# Nanobody substitutions against a Trypanosoma acylphosphatase

The target was acylphosphatase from Trypanosoma.

Target sequence: MSQQGSEETRTSSSALQKKSNMIVRCHAFVRGRVQGVFYRKYAHKTAEELGLRGWVQNLPDGRVEWVAEGTRENIDSFVKWCHGGSPKARVEGVDVTTVAEGIKYSFERFEIRR

Starting nanobody, numbered sequentially along the chain: QVQLVESGGGSVQAGGSLRLSCAASGSISSINAMGWYRQAPGKQRELVAAILSNGIAFYADFVKGRFTISRDNAKNTVYLQMNSLKPEDTAVYYCKAQDVIPGPSISFEDYWGQGTQVTVSS

Folding the sequences together gives this model.
């Protein structure tokens, strides 16, 4: 039985670059005055600028729900944007419910769902 | 029609600094995002940094804290402070502004400057 695998778990430059290029999927809900203020339109444009794929939709309870896939850095930037939202939005919080790492893209683009 | 004028480019040795400016003028409705993209010969244009009207900024991975984007909303002007410049930063830097056209369903119109050359020699 080989126990030398501990050196194989060591982080290298290749592993660090692979981790930064890893695709994650994030699922979140946005609370606040976030409907009727073009939140989804601005989210769509921002996600496109960040190369994200997924969707955003209004929920009947007044929240906005989204799923986004992309690099961890671009997902983090999108979450940061979500806290500010569109100009007339008043975001009270962004609730990230799941983050799946090391996934393959499930979507071809970022879309507004109705 | 919106016009974007970049300035502040030039030549610098590796490790040096440059500050880019870009002013938007013309028939501006409302500017949401302003930012900088770059294009080296034979490569595709890539995002460097962008900043929203509310001050939230985004940076490409290769920036690694070396650049800082800022804006003056009153002047419709965006700045890029570039420190610790590397030869790999050599490119034409383009300003982009995102004009928001109000209506029943808003739309976005993107405008680009003509670009300013940044050259970093080793």
């Amino acid at each position: 039985m080989s126990q030398q695998g501990s050196e194989e778990t060591r982080t290298s430059s290749s592993a660090l670059q692979k981790k930064s290029n890893m695709i994650v999927r994030c699922h979140a809900f946005v609370r606040g005055r976030v409907q009727g203020v073009f939140y989804r339109k601005y989210a769509h444009k921002t996600a496109e600028e960040l190369g994200l794929r997924g969707w955003v939709q209004n929920l009947p309870d007044g929240r906005v729900e989204w799923v986004a896939e992309g690099t961890r850095e671009n997902i983090d930037s999108f979450v940061k944007w979500c806290h500010g939202g569109s100009p007339k939005a008043r975001v009270e919080g962004v609730d990230v419910t799941t983050v799946a790492e090391g996934i393959k893209y499930s979507f071809e683009r970022f879309e507004i769902r109705r | 029609q919106v016009q974007l004028v970049e300035s502040g480019g030039g030549s610098v040795q590796a490790g040096g600094s440059l500050r880019l400016s870009c002013a938007a003028s013309g028939s501006i409705s409302s500017i949401n995002a302003m930012g900088w993209y770059r294009q080296a010969p034979g490569k595709q244009r890539e995002l460097v940094a962008a900043i929203l009207s509310n001050g939230i900024a985004f940076y490409a991975d290769f920036v690694k804290g070396r650049f800082t984007i800022s804006r003056d909303n009153a002047k419709n002007t965006v700045y890029l402070q570039m420190n610790s410049l590397k030869p790999e930063d050599t490119a034409v830097y383009y300003c982009k502004a995102q004009d928001v056209i109000p209506g029943p369903s808003i739309s976005f119109e993107d405008y680009w400057g003509q670009g300013t050359q940044v050259t970093v020699s080793s």

Every structure here was computed, and every binding outcome was predicted from those models rather than measured.

## The CDR loops along the target's helices

The first mutant changed V to I at binder position 100, in CDR3, and was expected to be a weaker binder than the starting design, which remained the baseline. V100 had only grazed target Y42, yet with one extra carbon the nanobody could not be placed reliably. So light a contact did not explain the loss.

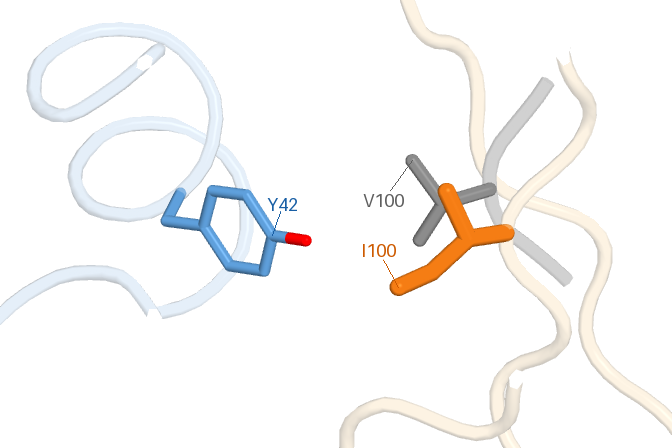
V to I at position 100, with the old side chain gray, the new one orange and target Y42 blue. Throughout, dashed lines are the polar contacts of just the one model drawn; the description keeps to bonds found in a majority of the models.

Combining N to F at position 32, G to E at 103 and F to L at 108 was expected to give a much weaker binder. In the baseline, N32 of CDR1 rested on target Y42, F108 lay against target K41, Y42 and K45, and G103 had no lasting partner. No dependable complex emerged. Losing the ring at 108 may have hurt, but no substitution was tested alone.

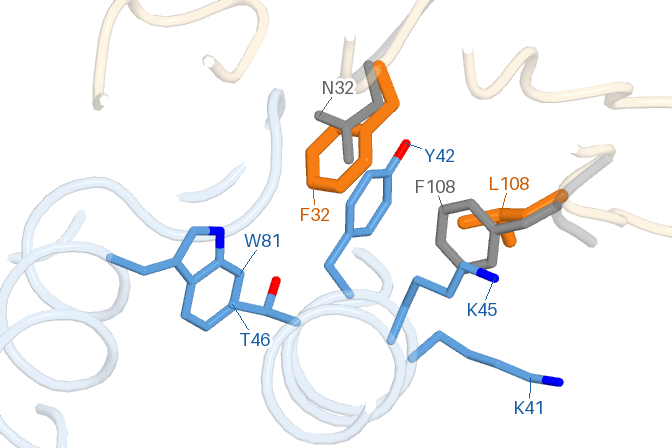
F to L at 108 and N to F at 32, overlaid on the baseline pose near target K41, Y42, K45, T46 and W81.

The next mutant carried L to R at position 52, P to L at 104 and F to Y at 108, and was expected to be a far weaker binder. L52 of CDR2 had leaned on target W81, P104 had brushed target F38, and F108 had covered the patch around target Y42. The mutant's placement was uncertain, leaving the cause unresolved.

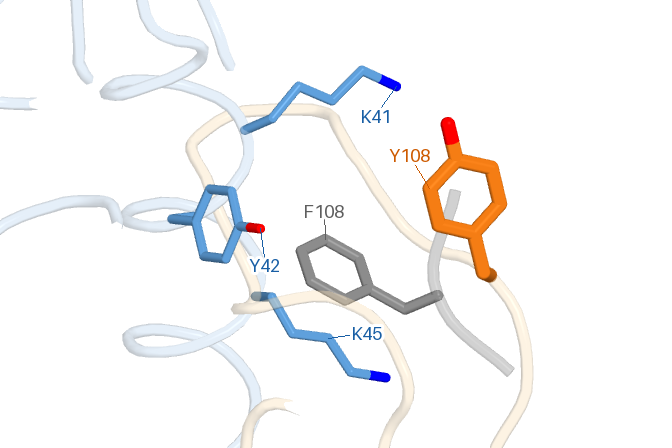
F to Y at 108, overlaid on the baseline pose beside target K41, Y42 and K45.

With L to I at position 52, Q to R at 98 and P to V at 102, a much weaker binder was expected. L52 had met target W81 and Q98 target K45, while P102 had no steady contact. Arginine might have been repelled by that lysine, but without a trustworthy pose this remained a guess.

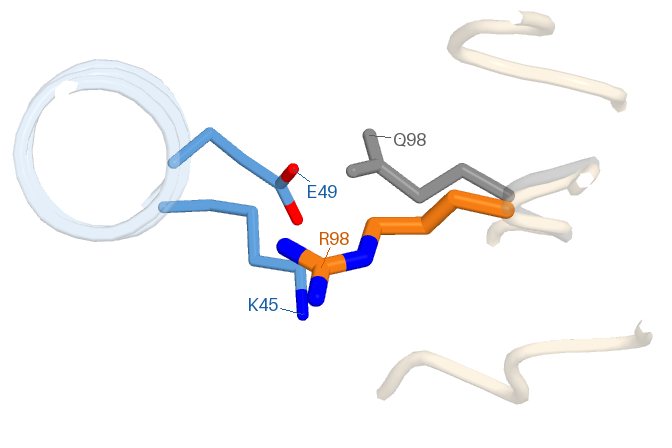
Q to R at 98, overlaid on the baseline pose near target K45 and E49.

## CDR3 beside target F38, K41 and Y42

Changing V to Q at position 100 was expected to make a much weaker binder. The valine's faint touch on target Y42 gave way to an ill-defined complex. Since both isoleucine and glutamine fared poorly, the site may have preferred a compact nonpolar side chain.

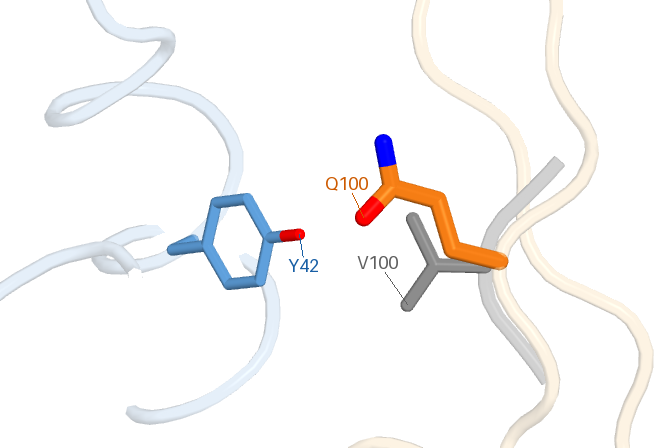
V to Q at 100, overlaid on the baseline pose beside target Y42.

A mutant with D to N at position 99 was expected to bind about as well as the baseline. Neither side chain engaged the target steadily, which may be why removing the charge mattered little, although binder F108 lost touch with target K41. The substitution was not kept.

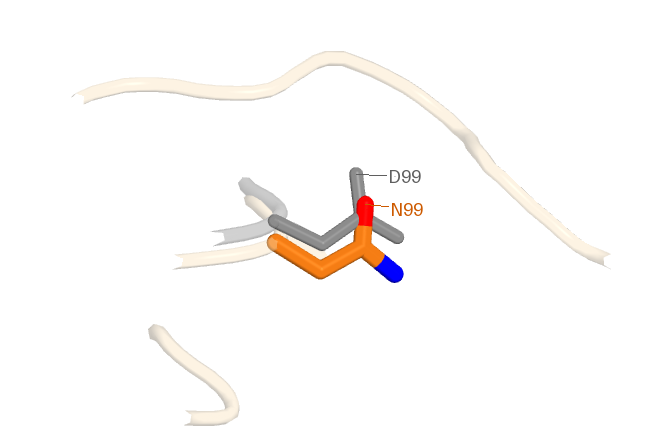
D to N at 99, with no target residue close enough to draw.

S to N at position 105 left expected binding essentially unchanged. The serine had hydrogen-bonded to target K41, whereas the asparagine only skimmed target F38 and K41 in a shifted pose. That bond appeared dispensable or compensated for, and the starting design stayed the baseline.

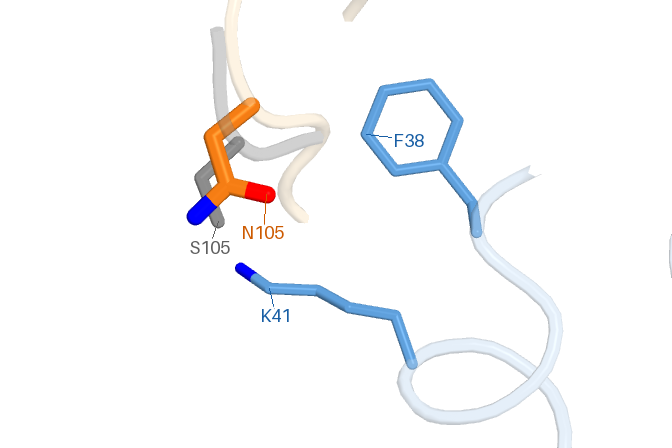
S to N at 105, beside target F38 and K41.

## The surface around target E49 and L50

Together, F to K at position 58, Q to N at 98 and S to N at 105 were expected to yield a stronger binder. In CDR2, F58 had lain on target S77 and W81. K58 instead settled against target L50 and N74 and hydrogen-bonded to the L50 backbone, a role suited to a long chain with a polar tip. N98 preserved the contact with target K45, and N105 both packed against and hydrogen-bonded to target K41.

The pose also shifted: binder A33 reached target E49, binder I56 gained target S77 and W81, and framework D61 moved away from the similarly negative target E73. Relief of that repulsion may have helped, but no single substitution could be credited. All three entered the baseline.

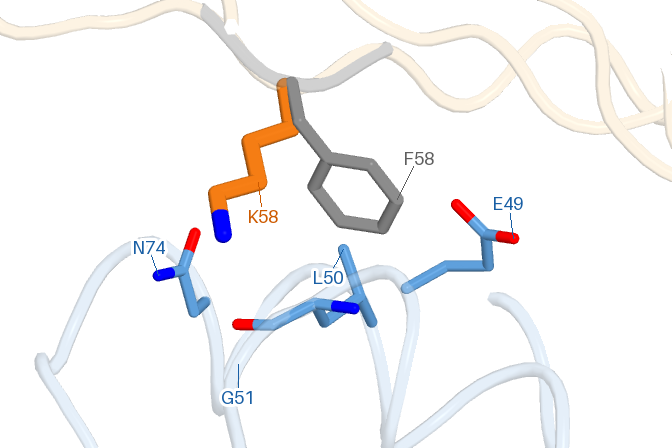
F to K at 58, with the old binder overlaid on the new pose near target E49, L50, G51 and N74.

A mutant bearing A to V at position 33, V to G at 100 and I to L at 106 was expected to be a far weaker binder than this new baseline. A33 had touched target E49 and V100 target Y42. I106 had nestled among target F38, K41 and Y42, its backbone hydrogen-bonded to K41. No reliable arrangement was found, perhaps because the packing changed shape or glycine loosened the loop.

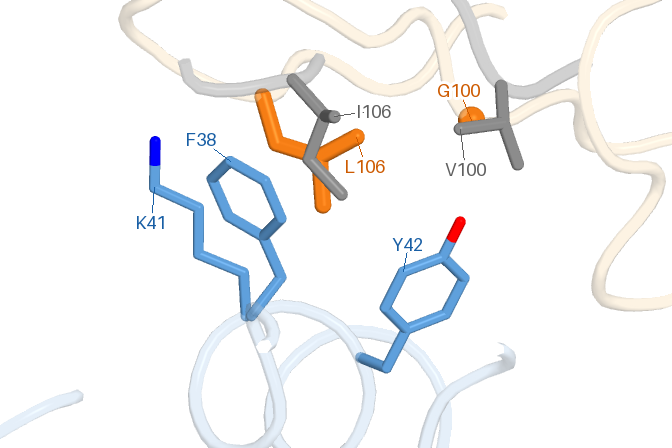
I to L at 106 and V to G at 100, near target F38, K41 and Y42.

After A to S at position 33, in CDR1, the nanobody was expected to be a stronger binder. Alanine had simply rested against target E49, while serine hydrogen-bonded to it, offering the carboxylate a donor with little added bulk. In CDR2, L52 gained target L50, S53 hydrogen-bonded to target W81, and N54 bonded to that residue's backbone, although I56 left target S77 and W81. The serine was carried forward.

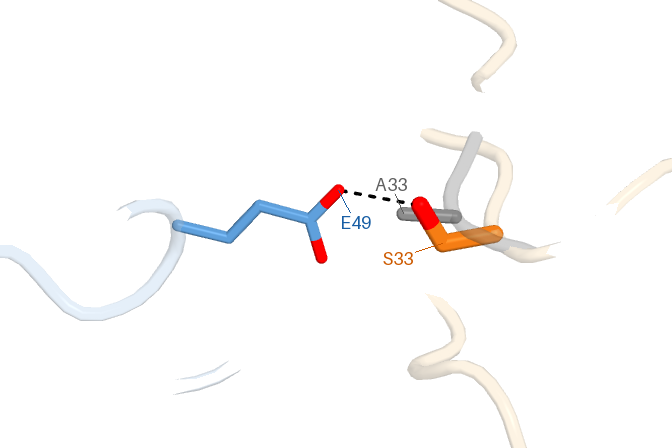
A to S at 33, beside target E49.

## CDR2 near target W81 and CDR3 near target K45

S to F at position 53 was expected to produce a much weaker binder. The serine's hydrogen bond to target W81 vanished, and the ring scarcely reached target W81 and G85. Binder I56 gained contact with W81, but neighboring N54 lost its hold there and binder L52 left target L50. The bulky ring seemed to have unsettled the loop.

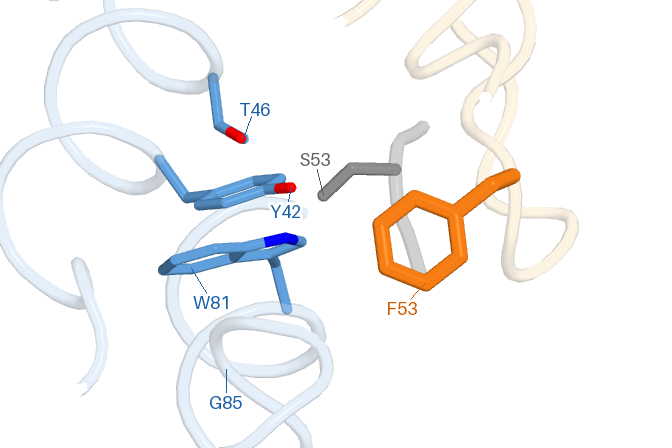
S to F at 53, near target Y42, T46, W81 and G85.

With D to V at position 110, in CDR3, the expectation was a weaker binder. Aspartate had formed a salt bridge with target K45, which valine hardly touched. The bridge apparently outweighed any repulsion between the aspartate and nearby target E49, and D110 stayed.

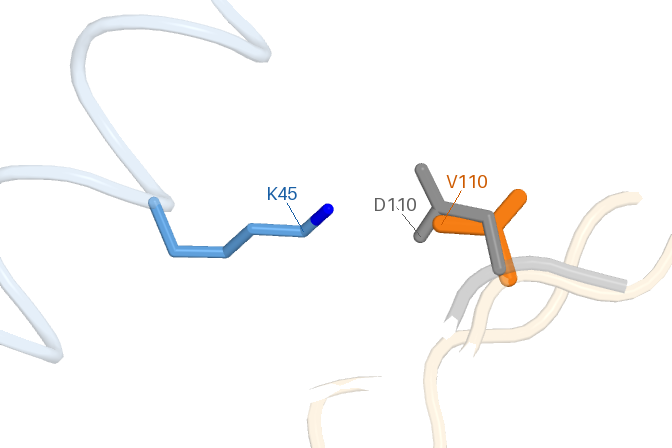
D to V at 110, beside target K45.

Another mutant combined K to D at position 58, P to G at 104 and D to R at 110, and was expected to be a far weaker binder. In this baseline, K58 touched target L50, hydrogen-bonded to target N74 and formed a salt bridge with target E73. D110 paired with target K45, and P104 grazed target F38. The mutant had no convincing placement, plausibly because the reversed charges turned attraction into repulsion, though the effects were not separated.

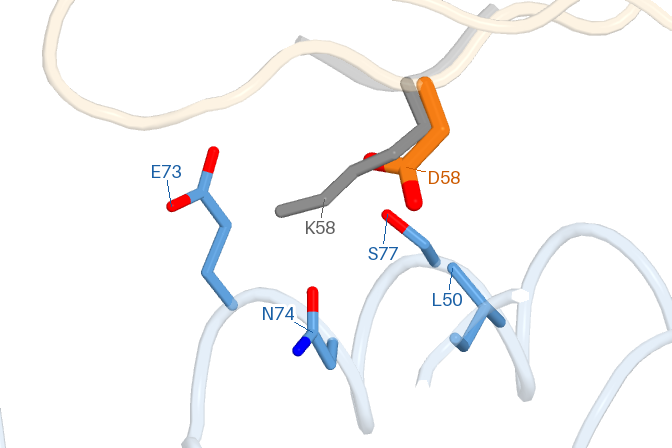
K to D at 58, overlaid on the baseline pose near target L50, E73, N74 and S77.

The substitution N to T at position 54 was expected to leave a much weaker binder. Asparagine had lain against target W81 and hydrogen-bonded to the backbone of target W81 and G85. Threonine made only a glancing contact with W81, and binder S53 lost its bond too. The shorter, branched side chain probably could not match the amide's reach.

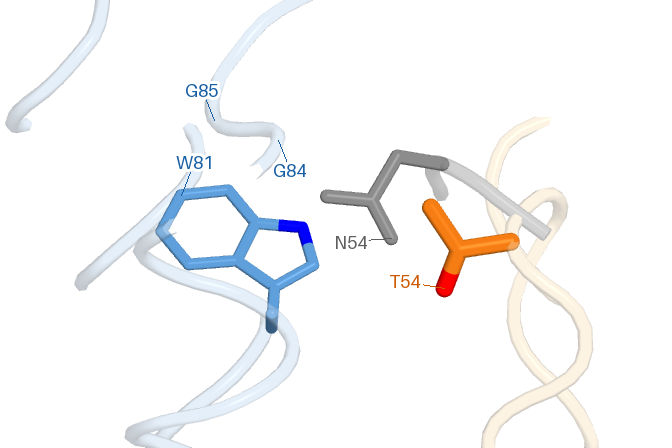
N to T at 54, near target W81, G84 and G85.

For I to K at position 56, N to W at 98 and V to M at 100, a much weaker binder was expected. The original residues had met target K80, K45 and, lightly, Y42, respectively. A lysine facing target K80 or added bulk in CDR3 could have been responsible, but the complex was too uncertain to tell.

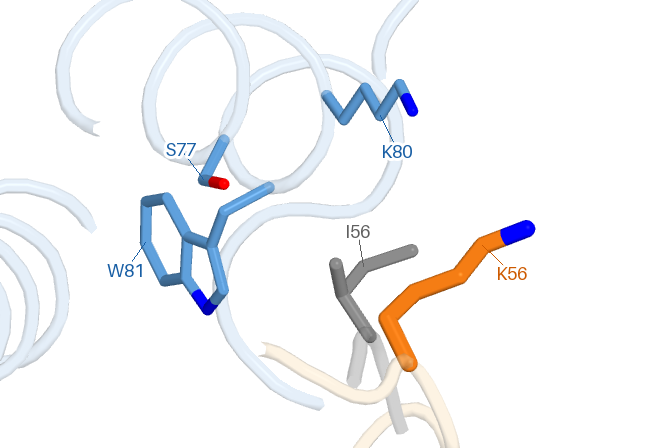
I to K at 56, overlaid on the baseline pose near target S77, K80 and W81.

On its own, N to R at position 98 was expected to give a weaker binder. Arginine traded the asparagine's packing against target K45 for a salt bridge with target E49. Meanwhile, binder S53 and N54 lost their hydrogen bonds to target W81, and binder L52 left target L50. The new charge pair may have cost more in CDR2 than it contributed, and N98 was retained.

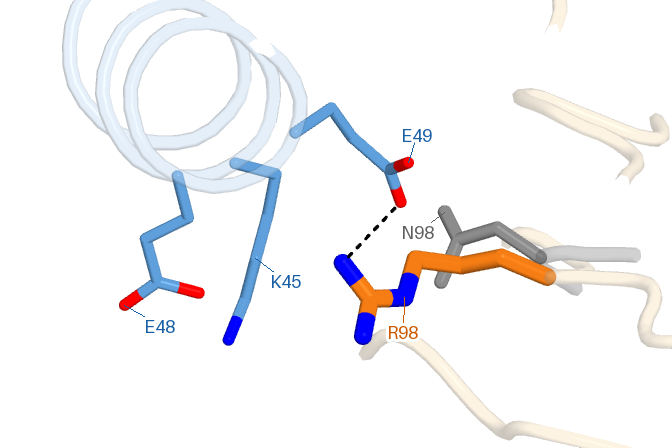
N to R at 98, near target K45, E48 and E49.

## The target helix from Y42 to L50

The mutant with N to Y at position 32 was expected to be a stronger binder. Asparagine had contacted only target Y42. Tyrosine lay against target Y42 and K45 and hydrogen-bonded to target T46 and W81, linking both helical stretches. Binder L52 moved from target L50 and W81 to E49, while binder I56 gained W81 and binder S53 lost its bond there. A ring tipped with a hydroxyl appeared to suit this partly polar site, and the mutant became the baseline.

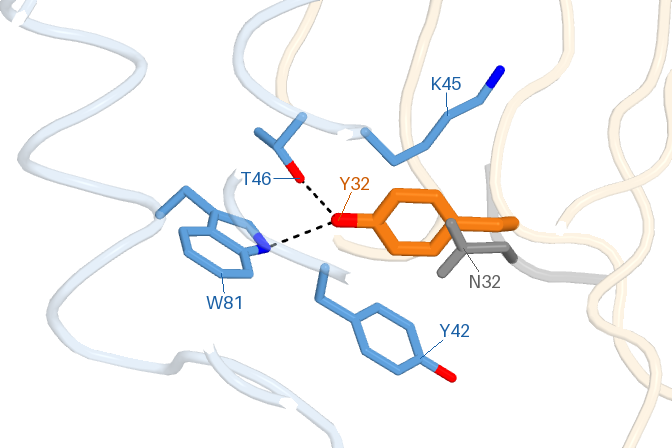
N to Y at 32, among target Y42, K45, T46 and W81.

In this background, D to N at position 99 was expected to make neither a stronger nor a weaker binder. Neither residue had a steady target partner, and binder V100 slipped off target Y42 without evident cost. The baseline kept D99.

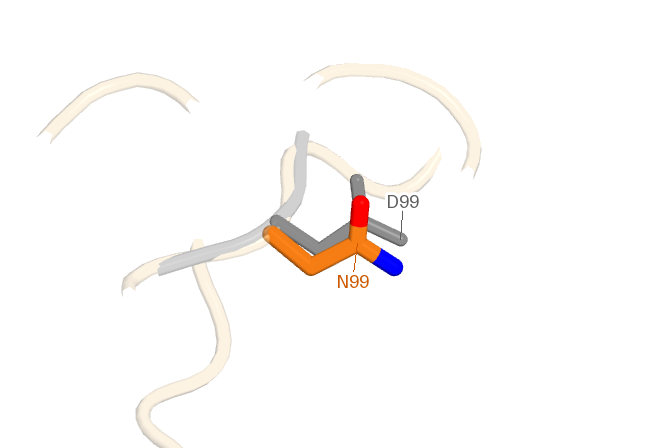
D to N at 99, with no target residue near enough to show.

K to Q at position 58 was expected to result in a weaker binder. Both side chains rested on target L50, so the direct contacts did not explain the difference. Elsewhere, binder L52 lost target E49 and the acidic binder D110 came close to that glutamate. The lysine's positive charge may have helped position the nanobody on this acidic patch.

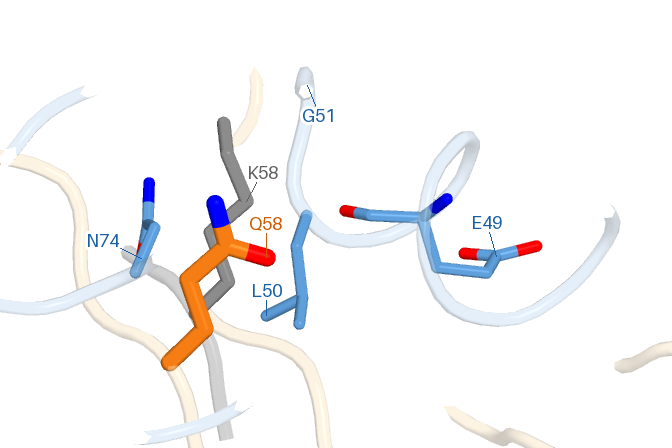
K to Q at 58, near target E49, L50, G51 and N74.

## The whole interface

The best design carried N to Y at position 32, A to S at 33, F to K at 58, Q to N at 98 and S to N at 105. It was expected to be a much stronger binder than the start, and its interface was modeled with confidence.

Final sequence: QVQLVESGGGSVQAGGSLRLSCAASGSISSIYSMGWYRQAPGKQRELVAAILSNGIAKYADFVKGRFTISRDNAKNTVYLQMNSLKPEDTAVYYCKANDVIPGPNISFEDYWGQGTQVTVSS

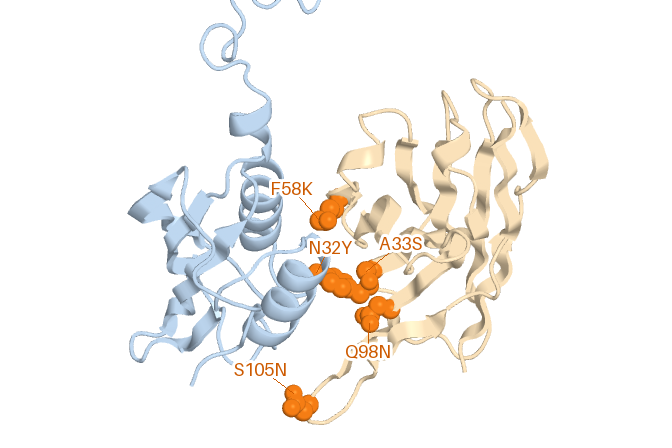
The final complex, with the target pale blue, the binder pale orange and side chains that differ from the start as orange spheres.

The predictions favored a binder that covered the target from F38 to L50 while reaching target K80 and W81. The clearest gains came from CDR1: a tyrosine at 32 that could both pack and hydrogen-bond, and a small donor at 33 facing target E49. In CDR2, they favored lysine at 58 beside target L50, with nonpolar L52 and I56 retained. Small, polar S53 and the amide of N54 were also preferred, although both were tested only before tyrosine arrived at 32.

In CDR3, hydrophobic I106 and F108 carried the packing around target K41 and Y42, though neither was varied alone. The predictions favored compact valine at 100 and an acid at 110 opposite target K45. Asparagines at 98 and 105 met target K45 and K41 without a demonstrated benefit of their own, and position 99 tolerated losing its charge.

The predictions argued against bulk at 53, threonine at 54, longer side chains at 98 or 100, and removing or reversing the charges at 58 and 110. They also suggested judging each new contact by the whole interface, since even an added salt bridge could accompany weaker predicted binding.